# Nanobody design against TonB

The target was the energy transducer TonB from Alteromonadaceae.

Target sequence: MKLQQLLLIMSAMMTLTSCTSHNTQVLNSSEPLDLTHSKIAAQEYWVAAKLVSPKYPVANARHKIAGCSRFKLSINSNGETVDTELIESYPNNKFVAPSQGALKQWLWTPTDQNEARKAITRLVQLDFYMTDAKNYAQAKRHCAVGTQY

Starting nanobody sequence: QVQLVESGGGLVQAGGSLRLSCAVSGRTVSDLSMGWFRQAPGKEREFVAGILWSDDKTYVADSAKGRFTISRDNAKNSVYLQMDSLKPEDTALYYCAASKFDVDFILNRDEFYNYWGQGTQVTVSS

Backbone model:
């Protein structure tokens, strides 16, 4: 009876230890790394493999409207662009739909520093400039931060 | 093995002209979008002009509008930057760059250029 009770106690302790360790490791490994503050940091993990141009909307071109849209996008472990969250756009939402349509088709290759294929988030801005746009100067001023992304 | 070699830089008086050349080897220039960038001492590298491979559509930065022209010569596998009405503010190290992407909205983004030359110095005196 004493030896059987000792074996049962040791088995129960091993079971509890395994459950606790397993849960903690899974939760910490699933989140993408937030690199929205630096395109240089993002480039150390993923570089462009396939880019697709957004379409200049016909109505915006006809009305001679220039602008931009800025997004937070996620790159998953397969190098696919997922989740294109709008951060800012000008004017209004006139370039949002074409930008998201293009960005969702972008593919990325991991760098040598990212052999683990760590998922990230980063910012990207797409600019739509036509030189004869009626709002060209305003668009350039509002969209000036685009070179950072 | 793609290599870009710039030439044609030098010292020129304000109001003068220069033609920069970029010789491409290891790949045909007709399969590359090409750009010119410049960097003055203490400043960030900036886009000057670019040309898409698919339709020869060109783009010129606002600081160079009406003064600079980019062109491509497929027979010589080369790209040129014609620089007219030069100003002291144009003084910089000028880089030729090539991109495997044919997408006009990224021509001003140095991140999307895969190949770079060593640069050629342009100095504009008053």
């Amino acid at each position: 009876m004493k030896l059987q009770q000792l074996l049962l106690i040791m088995s129960a302790m091993m079971t509890l230890t395994s459950c606790t360790s397993h849960n903690t490791q899974v939760l910490n490994s699933s989140e993408p790394l937030d690199l929205t503050h630096s395109k240089i940091a993002a480039q150390e993990y993923w570089v462009a493999a396939k880019l697709v141009s957004p379409k200049y909307p016909v109505a915006n071109a006809r009305h001679k409207i220039a602008g931009c849209s800025r997004f937070k996008l996620s790159i998953n472990s397969n190098g696919e662009t997922v989740d294109t969250e709008l951060i800012e756009s000008y004017p209004n939402n006139k370039f949002v739909a074409p930008s998201q349509g293009a960005l969702k088709q972008w593919l990325w290759t991991p760098t040598d520093q990212n052999e683990a294929r760590k998922a990230i988030t980063r910012l990207v801005q797409l600019d739509f400039y036509m030189t004869d746009a009626k709002n060209y100067a305003q668009a350039k001023r509002h969209c000036a931060v685009g070179t950072q992304y | 093995q793609v290599q870009l070699v710039e030439s044609g830089g030098g010292l020129v008086q304000a109001g003068g002209s220069l033609r920069l050349s970029c010789a491409v080897s290891g790949r045909t220039v007709s399969d590359l979008s090409m750009g010119w960038f410049r960097q003055a001492p203490g400043k960030e590298r900036e886009f000057v002009a670019g040309i898409l491979w698919s339709d020869d559509k060109t783009y010129v930065a606002d600081s160079a509008k009406g003064r600079f022209t980019i062109s491509r010569d497929n027979a010589k596998n080369s790209v040129y930057l014609q620089m007219d009405s030069l100003k002291p503010e144009d003084t910089a190290l000028y880089y030729c760059a090539a991109s495997k992407f044919d997408v006009d909205f990224i021509l001003n983004r140095d991140e999307f250029y895969n190949y770079w030359g060593q640069g050629t110095q342009v100095t504009v005196s008053s």

All structures and binding effects described here were predicted by computation, and none was measured.

## CDR3 and the target surface around Leu51 and Asp127

The first trial made the replacement Val103Thr in the binder's CDR3 loop, where valine rested against the target's Leu51 and Ser53. Predicted binding was essentially unchanged, and the starting design remained the running best. Threonine kept the Ser53 contact and lost Leu51, while binder Phe105 picked up target Val52. The position appeared to tolerate a more polar side chain of similar size.

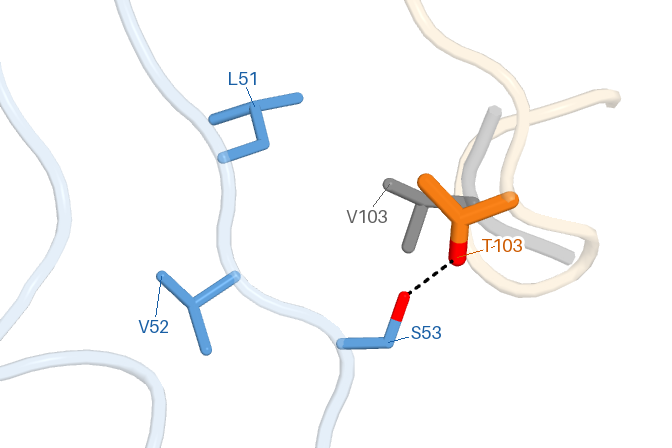
Val103Thr beside target Leu51, Val52 and Ser53, with the old side chain in gray, the new one in orange and target residues in blue. In every panel, a dashed line is a polar contact in that particular model; the description keeps to bonds found in a majority of the models.

Arg109Ser replaced a binder arginine that formed a salt bridge with target Asp127 and hydrogen bonds to the target backbone at Gln125 and Tyr149. It was predicted to weaken binding and was dropped. Serine hydrogen-bonded to target Lys39 in a shifted pose, and binder Asp62 lost its hydrogen bond to target Tyr136. Serine was probably too short to reach arginine's partners.

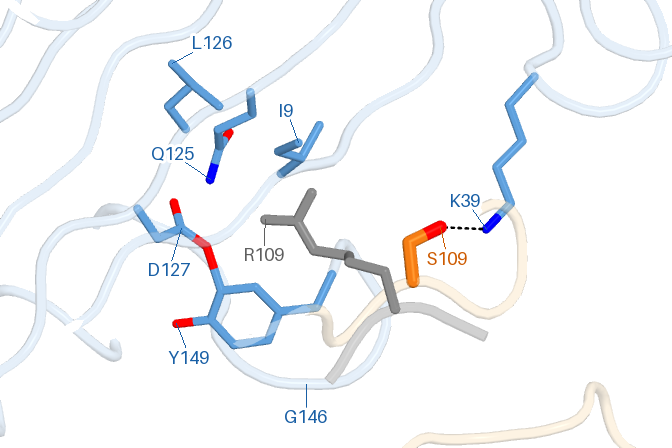
Arg109Ser with target Lys39, Gln125, Asp127 and Tyr149.

Phe101Tyr and Val103Phe were tried together. The binder's Phe101 lay along the target from Ala48 through Leu51, with Val103 nearby on Leu51 and Ser53. The pair underperformed badly in silico and was set aside. Tyr101 retained only Leu51, Phe103 kept valine's partners, and binder Asp62 parted from target Tyr136. Either the added hydroxyl or the bulkier neighbor may have displaced the ring at 101.

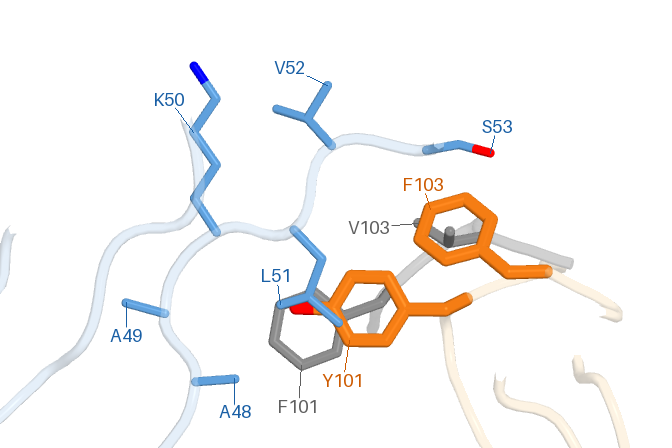
Phe101Tyr and Val103Phe along the target stretch from Ala48 to Ser53.

The next trial combined Asp31Ser, at a CDR1 position without stable target contact, and Asp104Trp, where aspartate only grazed target Ser53. The result was a predicted gain, and this design became the running best. Trp104 lay against target Pro54 and Phe128, whereas Ser31 stayed unengaged. A large ring covering nonpolar surface was a plausible cause, although the trial did not separate the two replacements.

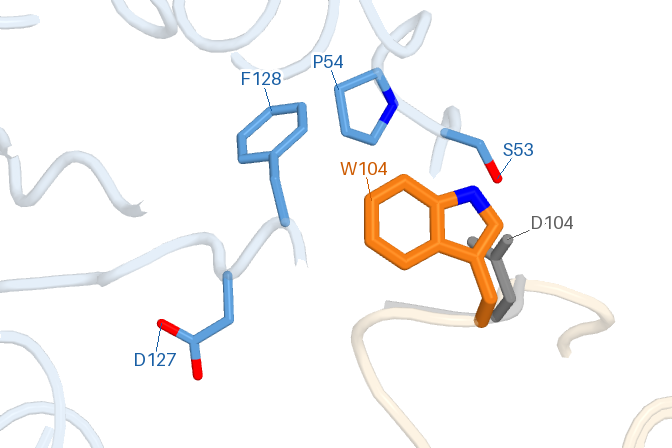
Asp104Trp with target Ser53, Pro54, Asp127 and Phe128.

On that background came Phe105Asp with Asn108Thr. The binder's Phe105 sat among target Val52, Ser53, Pro54, Trp106 and Leu126, while its Asn108 had no consistent partner. The combination was computed to be strongly unfavorable and was not kept. Asp105 held only Pro54, Thr108 found no partner, and binder Asp110 lost a salt bridge to target Lys39. Putting a charge into a largely hydrophobic patch was probably costly, though Thr108 may have contributed.

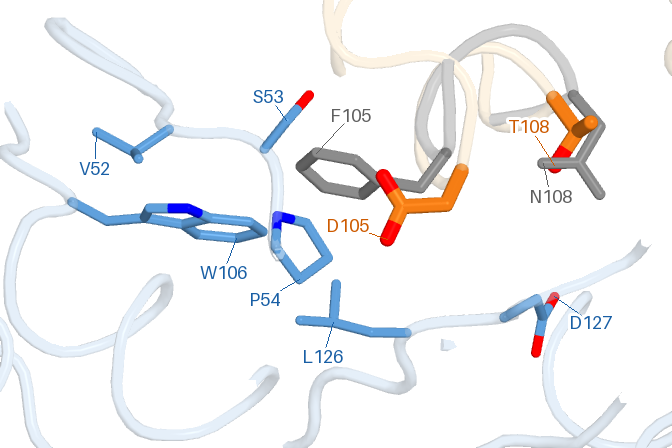
Phe105Asp and Asn108Thr with target Pro54, Trp106, Leu126 and Asp127.

Asp102Tyr was then paired with Arg109Trp. The binder's aspartate made glancing contact with target Ser53, and its arginine engaged target Asp127 and the Gln125 backbone. By the model, this variant was far less likely to bind, so the running best stood. It could not be placed reliably on the target, leaving no contacts to explain the loss or assign it to either replacement.

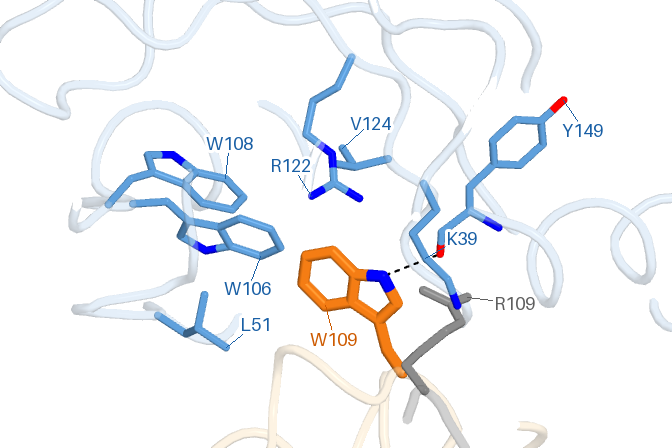
Arg109Trp with target Lys39, Leu51, Trp106, Trp108 and Arg122.

Phe101Ile changed only the binder ring that spanned target Ala48, Ala49, Lys50 and Leu51. A large predicted loss followed, and phenylalanine stayed. Isoleucine reached Leu51 alone, and new contacts elsewhere with target Trp106 and Trp108 did not compensate. Hydrophobicity by itself seemed insufficient, perhaps because a branched chain cannot cover this strand as a flat ring does.

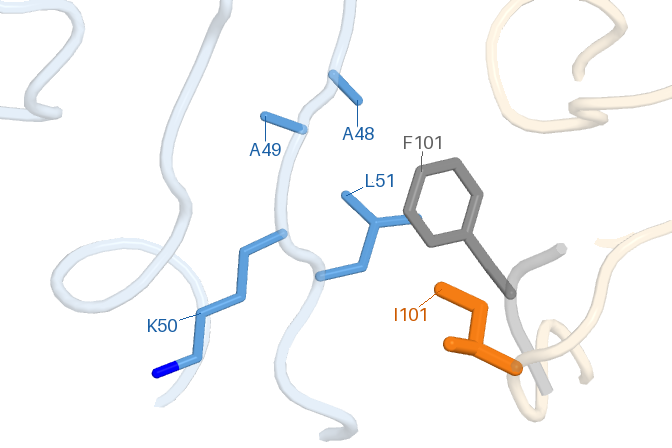
Phe101Ile against target Ala48, Ala49, Lys50 and Leu51.

Arg109His exchanged the binder arginine that paired with target Asp127 and hydrogen-bonded to the Gln125 backbone. It was predicted to strengthen binding greatly and joined Asp31Ser and Asp104Trp in the running best. Histidine preserved the backbone bond, hydrogen-bonded to Asp127, and settled against target Gln125 and Thr147. Binder Glu111 also gained a salt bridge to target Lys39, and binder Phe112 reached target Trp108. The compact ring probably offered a closer fit while still satisfying both polar partners.

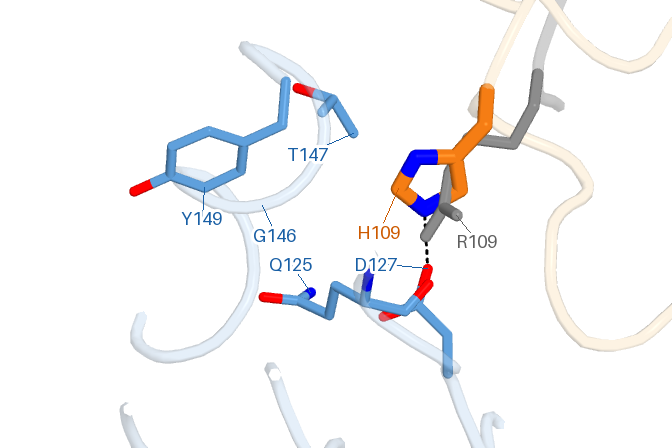
Arg109His among target Gln125, Asp127, Gly146 and Thr147.

His109Thr followed, replacing the ring that now met target Gln125, Asp127 and Thr147. It underperformed by a wide margin in silico, and histidine was retained. Threonine made no lasting target contact, and both the backbone hydrogen bond from binder Phe105 to target Asp127 and the bridge from binder Glu111 to target Lys39 disappeared. Like serine, it apparently lacked the reach this site required.

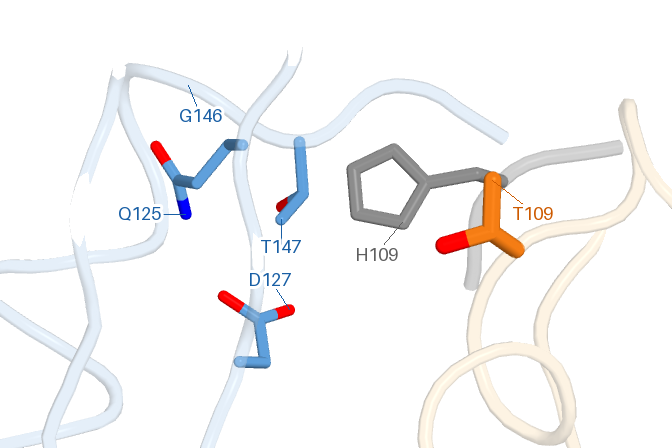
His109Thr among target Gln125, Asp127, Gly146 and Thr147.

## CDR3 near target Leu51 and Lys39

Phe101Leu and Glu111Pro came in one trial. The binder's phenylalanine covered target Ala48 through Leu51, while its glutamate touched target Gln43 and formed salt bridges with Lys39 and Arg122. The pair was predicted to weaken binding severely and was discarded. No dependable pose emerged. Proline removes the charge and constrains the backbone, and leucine lacks the ring, but their shares in the loss remained unknown.

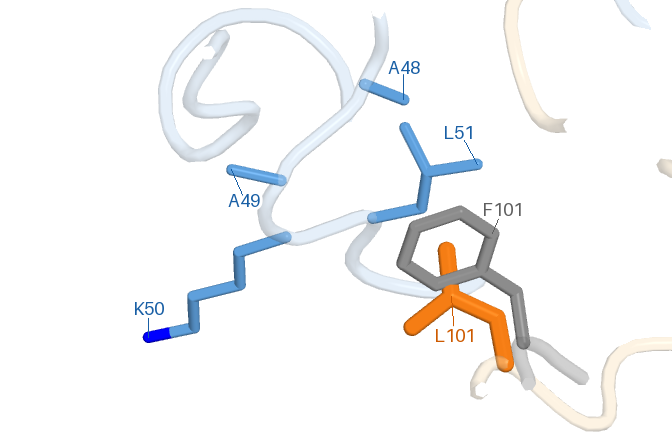
Phe101Leu beside the target stretch from Ala48 to Leu51.

Ile106Phe enlarged a binder side chain that lightly brushed target Leu51 and Gln125. The model rated the variant much less likely to bind, and isoleucine remained. Its position on the target was uncertain, so contacts gave no explanation. One possibility is that the light contact had left no room for a rigid ring.

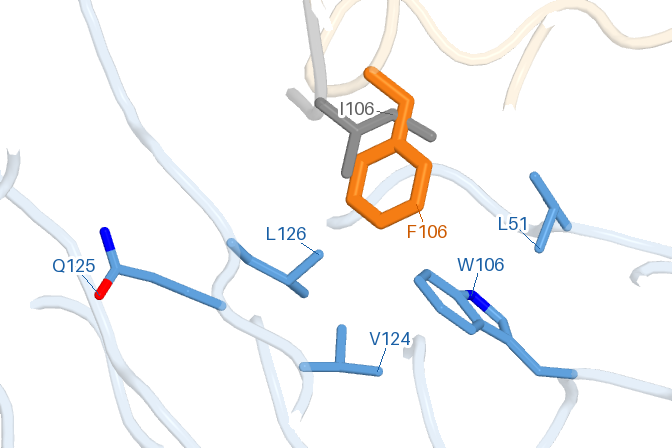
Ile106Phe with target Leu51, Trp106, Val124, Gln125 and Leu126.

Asp110Glu lengthened the binder's salt-bridge partner for target Lys39 by one methylene group. This brought a large predicted loss and was not carried forward. Glutamate made only marginal contact with Lys39. Binder Trp104 also lost target Pro54 and Phe128, while binder Phe105 traded target Trp106 for Phe128. Because the charge was unchanged, the bridge and the surrounding loop probably depended on side-chain length.

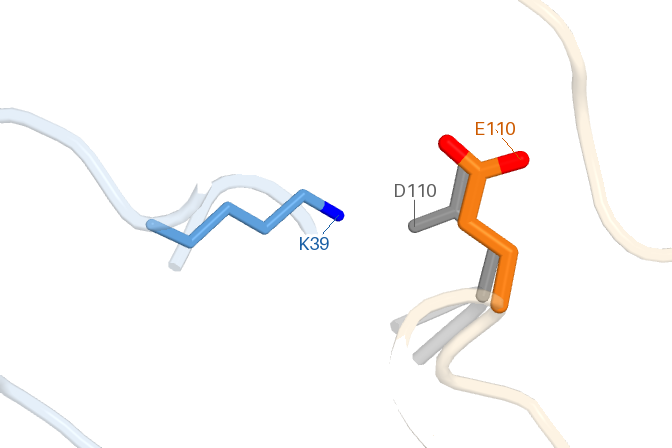
Asp110Glu next to target Lys39.

## CDR2 and the aromatic side chains of CDR3

Tyr59Leu altered a binder CDR2 residue that had no persistent contact with the target. It outperformed the running best in silico and was carried forward. Leucine rested on target Tyr129, and binder framework residue Lys65 gained a hydrogen bond to the backbone of target Thr131. In CDR3, Val103 gained target Leu51 and Ser53, Phe101 lost target Lys50, and Trp104 left target Pro54 and Phe128. A smaller nonpolar side chain may have let this side of the nanobody sit closer.

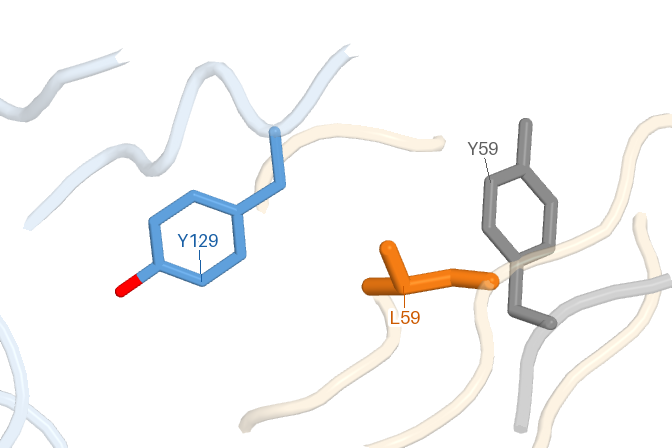
Tyr59Leu next to target Tyr129.

Phe101Met put a flexible chain in place of the binder ring, which now touched target Ala48, Ala49 and Leu51. The replacement was computed to be highly unfavorable and was dropped. Without a trustworthy pose there were no new contacts to interpret, but the result agreed with a preference for phenylalanine's shape.

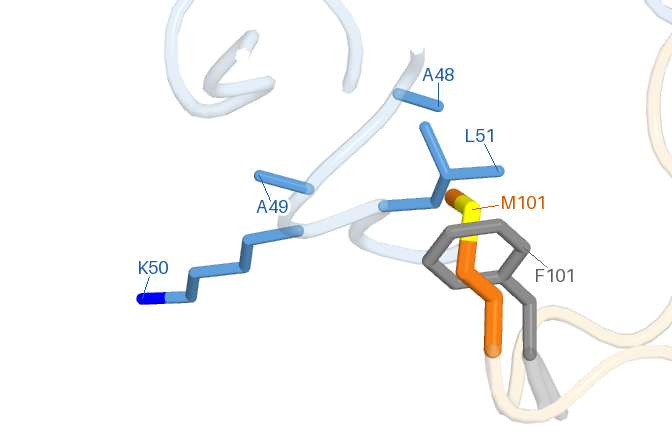
Phe101Met, overlaid on the earlier design's pose, with target Ala48 through Leu51.

Phe101Asp introduced a charge at the same position, facing the same target alanines and leucine. Predicted binding fell sharply, leaving the running best unchanged. Aspartate scarcely reached Leu51, binder Lys65 lost its bond to target Thr131, and binder Trp104 lost target Tyr56. A short carboxylate presumably covered little of this nonpolar surface and was costly to remove from water.

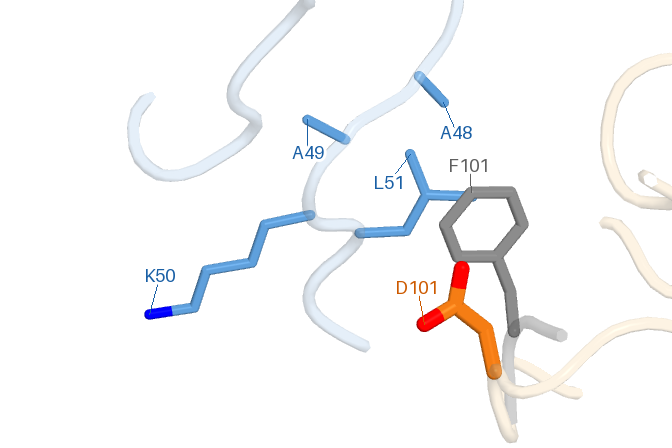
Phe101Asp against target Ala48, Ala49, Lys50 and Leu51.

Trp104Gly removed the binder indole that by now lay against target Tyr56 and Tyr129. The predicted loss was large, and tryptophan was kept. Glycine had no stable partner, binder Phe105 moved from target Tyr56 and Phe128 toward Trp106 and Leu126, and the bond from binder Lys65 to target Thr131 vanished. The indole likely supplied contact surface and helped position its neighbor, while glycine may also have loosened the loop.

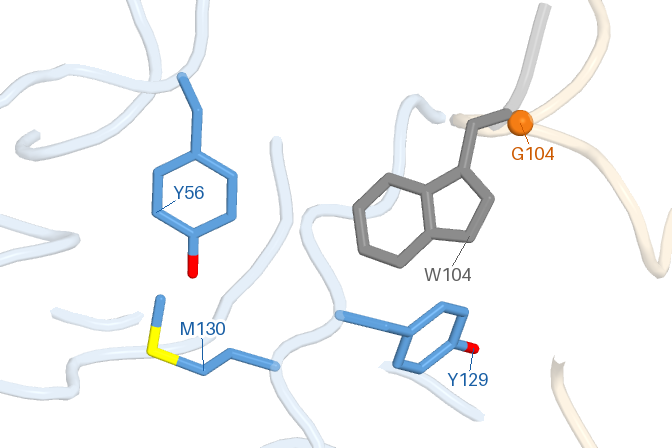
Trp104Gly with target Tyr56, Tyr129 and Met130.

Phe105Leu replaced a binder ring that contacted target Ser53, Pro54, Tyr56 and Phe128, on a residue whose backbone hydrogen-bonded to that of target Asp127. It fell far short of the running best in silico and was set aside. The model found no convincing placement, so contacts could not explain the result. Taken with the earlier aspartate variant, it suggested a need for a broad aromatic side chain.

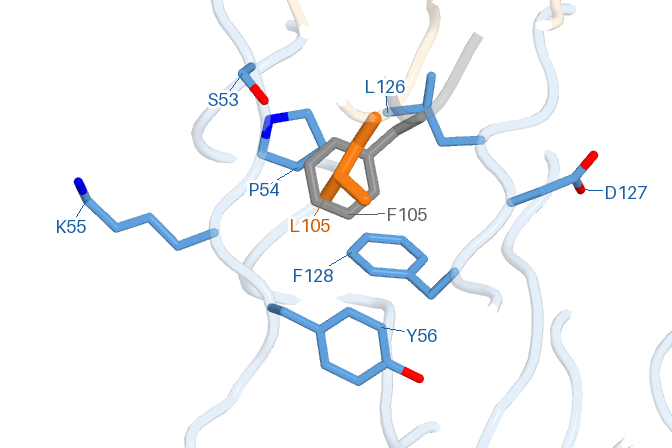
Phe105Leu among target Ser53, Pro54, Tyr56, Asp127 and Phe128.

Leu59Arg placed a long, charged side chain where the binder's leucine met target Tyr129. It was predicted to weaken binding greatly, and leucine stayed. Arginine only skimmed target Asp127 and Tyr129, binder Trp104 lost target Tyr56 and Tyr129, and binder Lys65 lost target Thr131. Since leucine also outperformed tyrosine in silico, the site seemed to suit a nonpolar residue of moderate size.

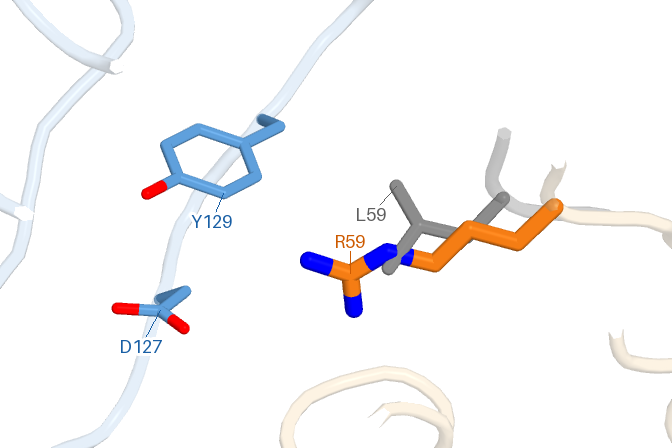
Leu59Arg beside target Asp127 and Tyr129.

## The whole interface

The best design overall carried Asp31Ser, Tyr59Leu, Asp104Trp and Arg109His. By the model, it was far more likely to bind than the starting nanobody, and its interface was predicted with confidence.

Final sequence: QVQLVESGGGLVQAGGSLRLSCAVSGRTVSSLSMGWFRQAPGKEREFVAGILWSDDKTLVADSAKGRFTISRDNAKNSVYLQMDSLKPEDTALYYCAASKFDVWFILNHDEFYNYWGQGTQVTVSS

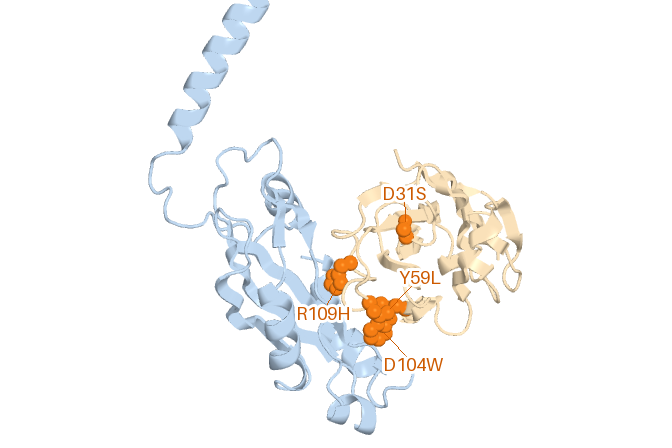
The final complex, with the target in pale blue, the binder in pale orange and the side chains that differ from the start as orange spheres.

The predictions favored an interface carried mainly by CDR3, with aromatic side chains at binder positions 101, 104 and 105. Phe101 covered target Ala48, Ala49 and Leu51, and every variant that replaced it suffered a large predicted loss. Trp104 met target Tyr56 and Tyr129, while Phe105 lay among target Ser53, Pro54, Tyr56 and Phe128. Binder Val103, Ile106 and Phe112 gathered around target Leu51. Threonine was tolerated at 103, and Phe112 was never varied.

On the polar side, the model preferred histidine at binder position 109, where it combined a hydrogen bond to target Asp127 with contact against Thr147. It favored aspartate over glutamate at 110 for the salt bridge to target Lys39. Binder Glu111 bridged target Lys39 and Arg122, although it was never replaced alone. Outside CDR3, the predictions favored leucine at binder position 59 against target Tyr129, while the contribution of binder Ser31 remained unresolved.

The predictions argued against giving up the binder's rings at 101, 104 or 105, and even hydrophobic substitutes did not serve at 101 and 105. They also disfavored small hydroxyl side chains at 109, phenylalanine at 106 and arginine at 59. Across this site, predicted binding appeared to depend on side-chain shape and length as well as on charge and hydrophobicity.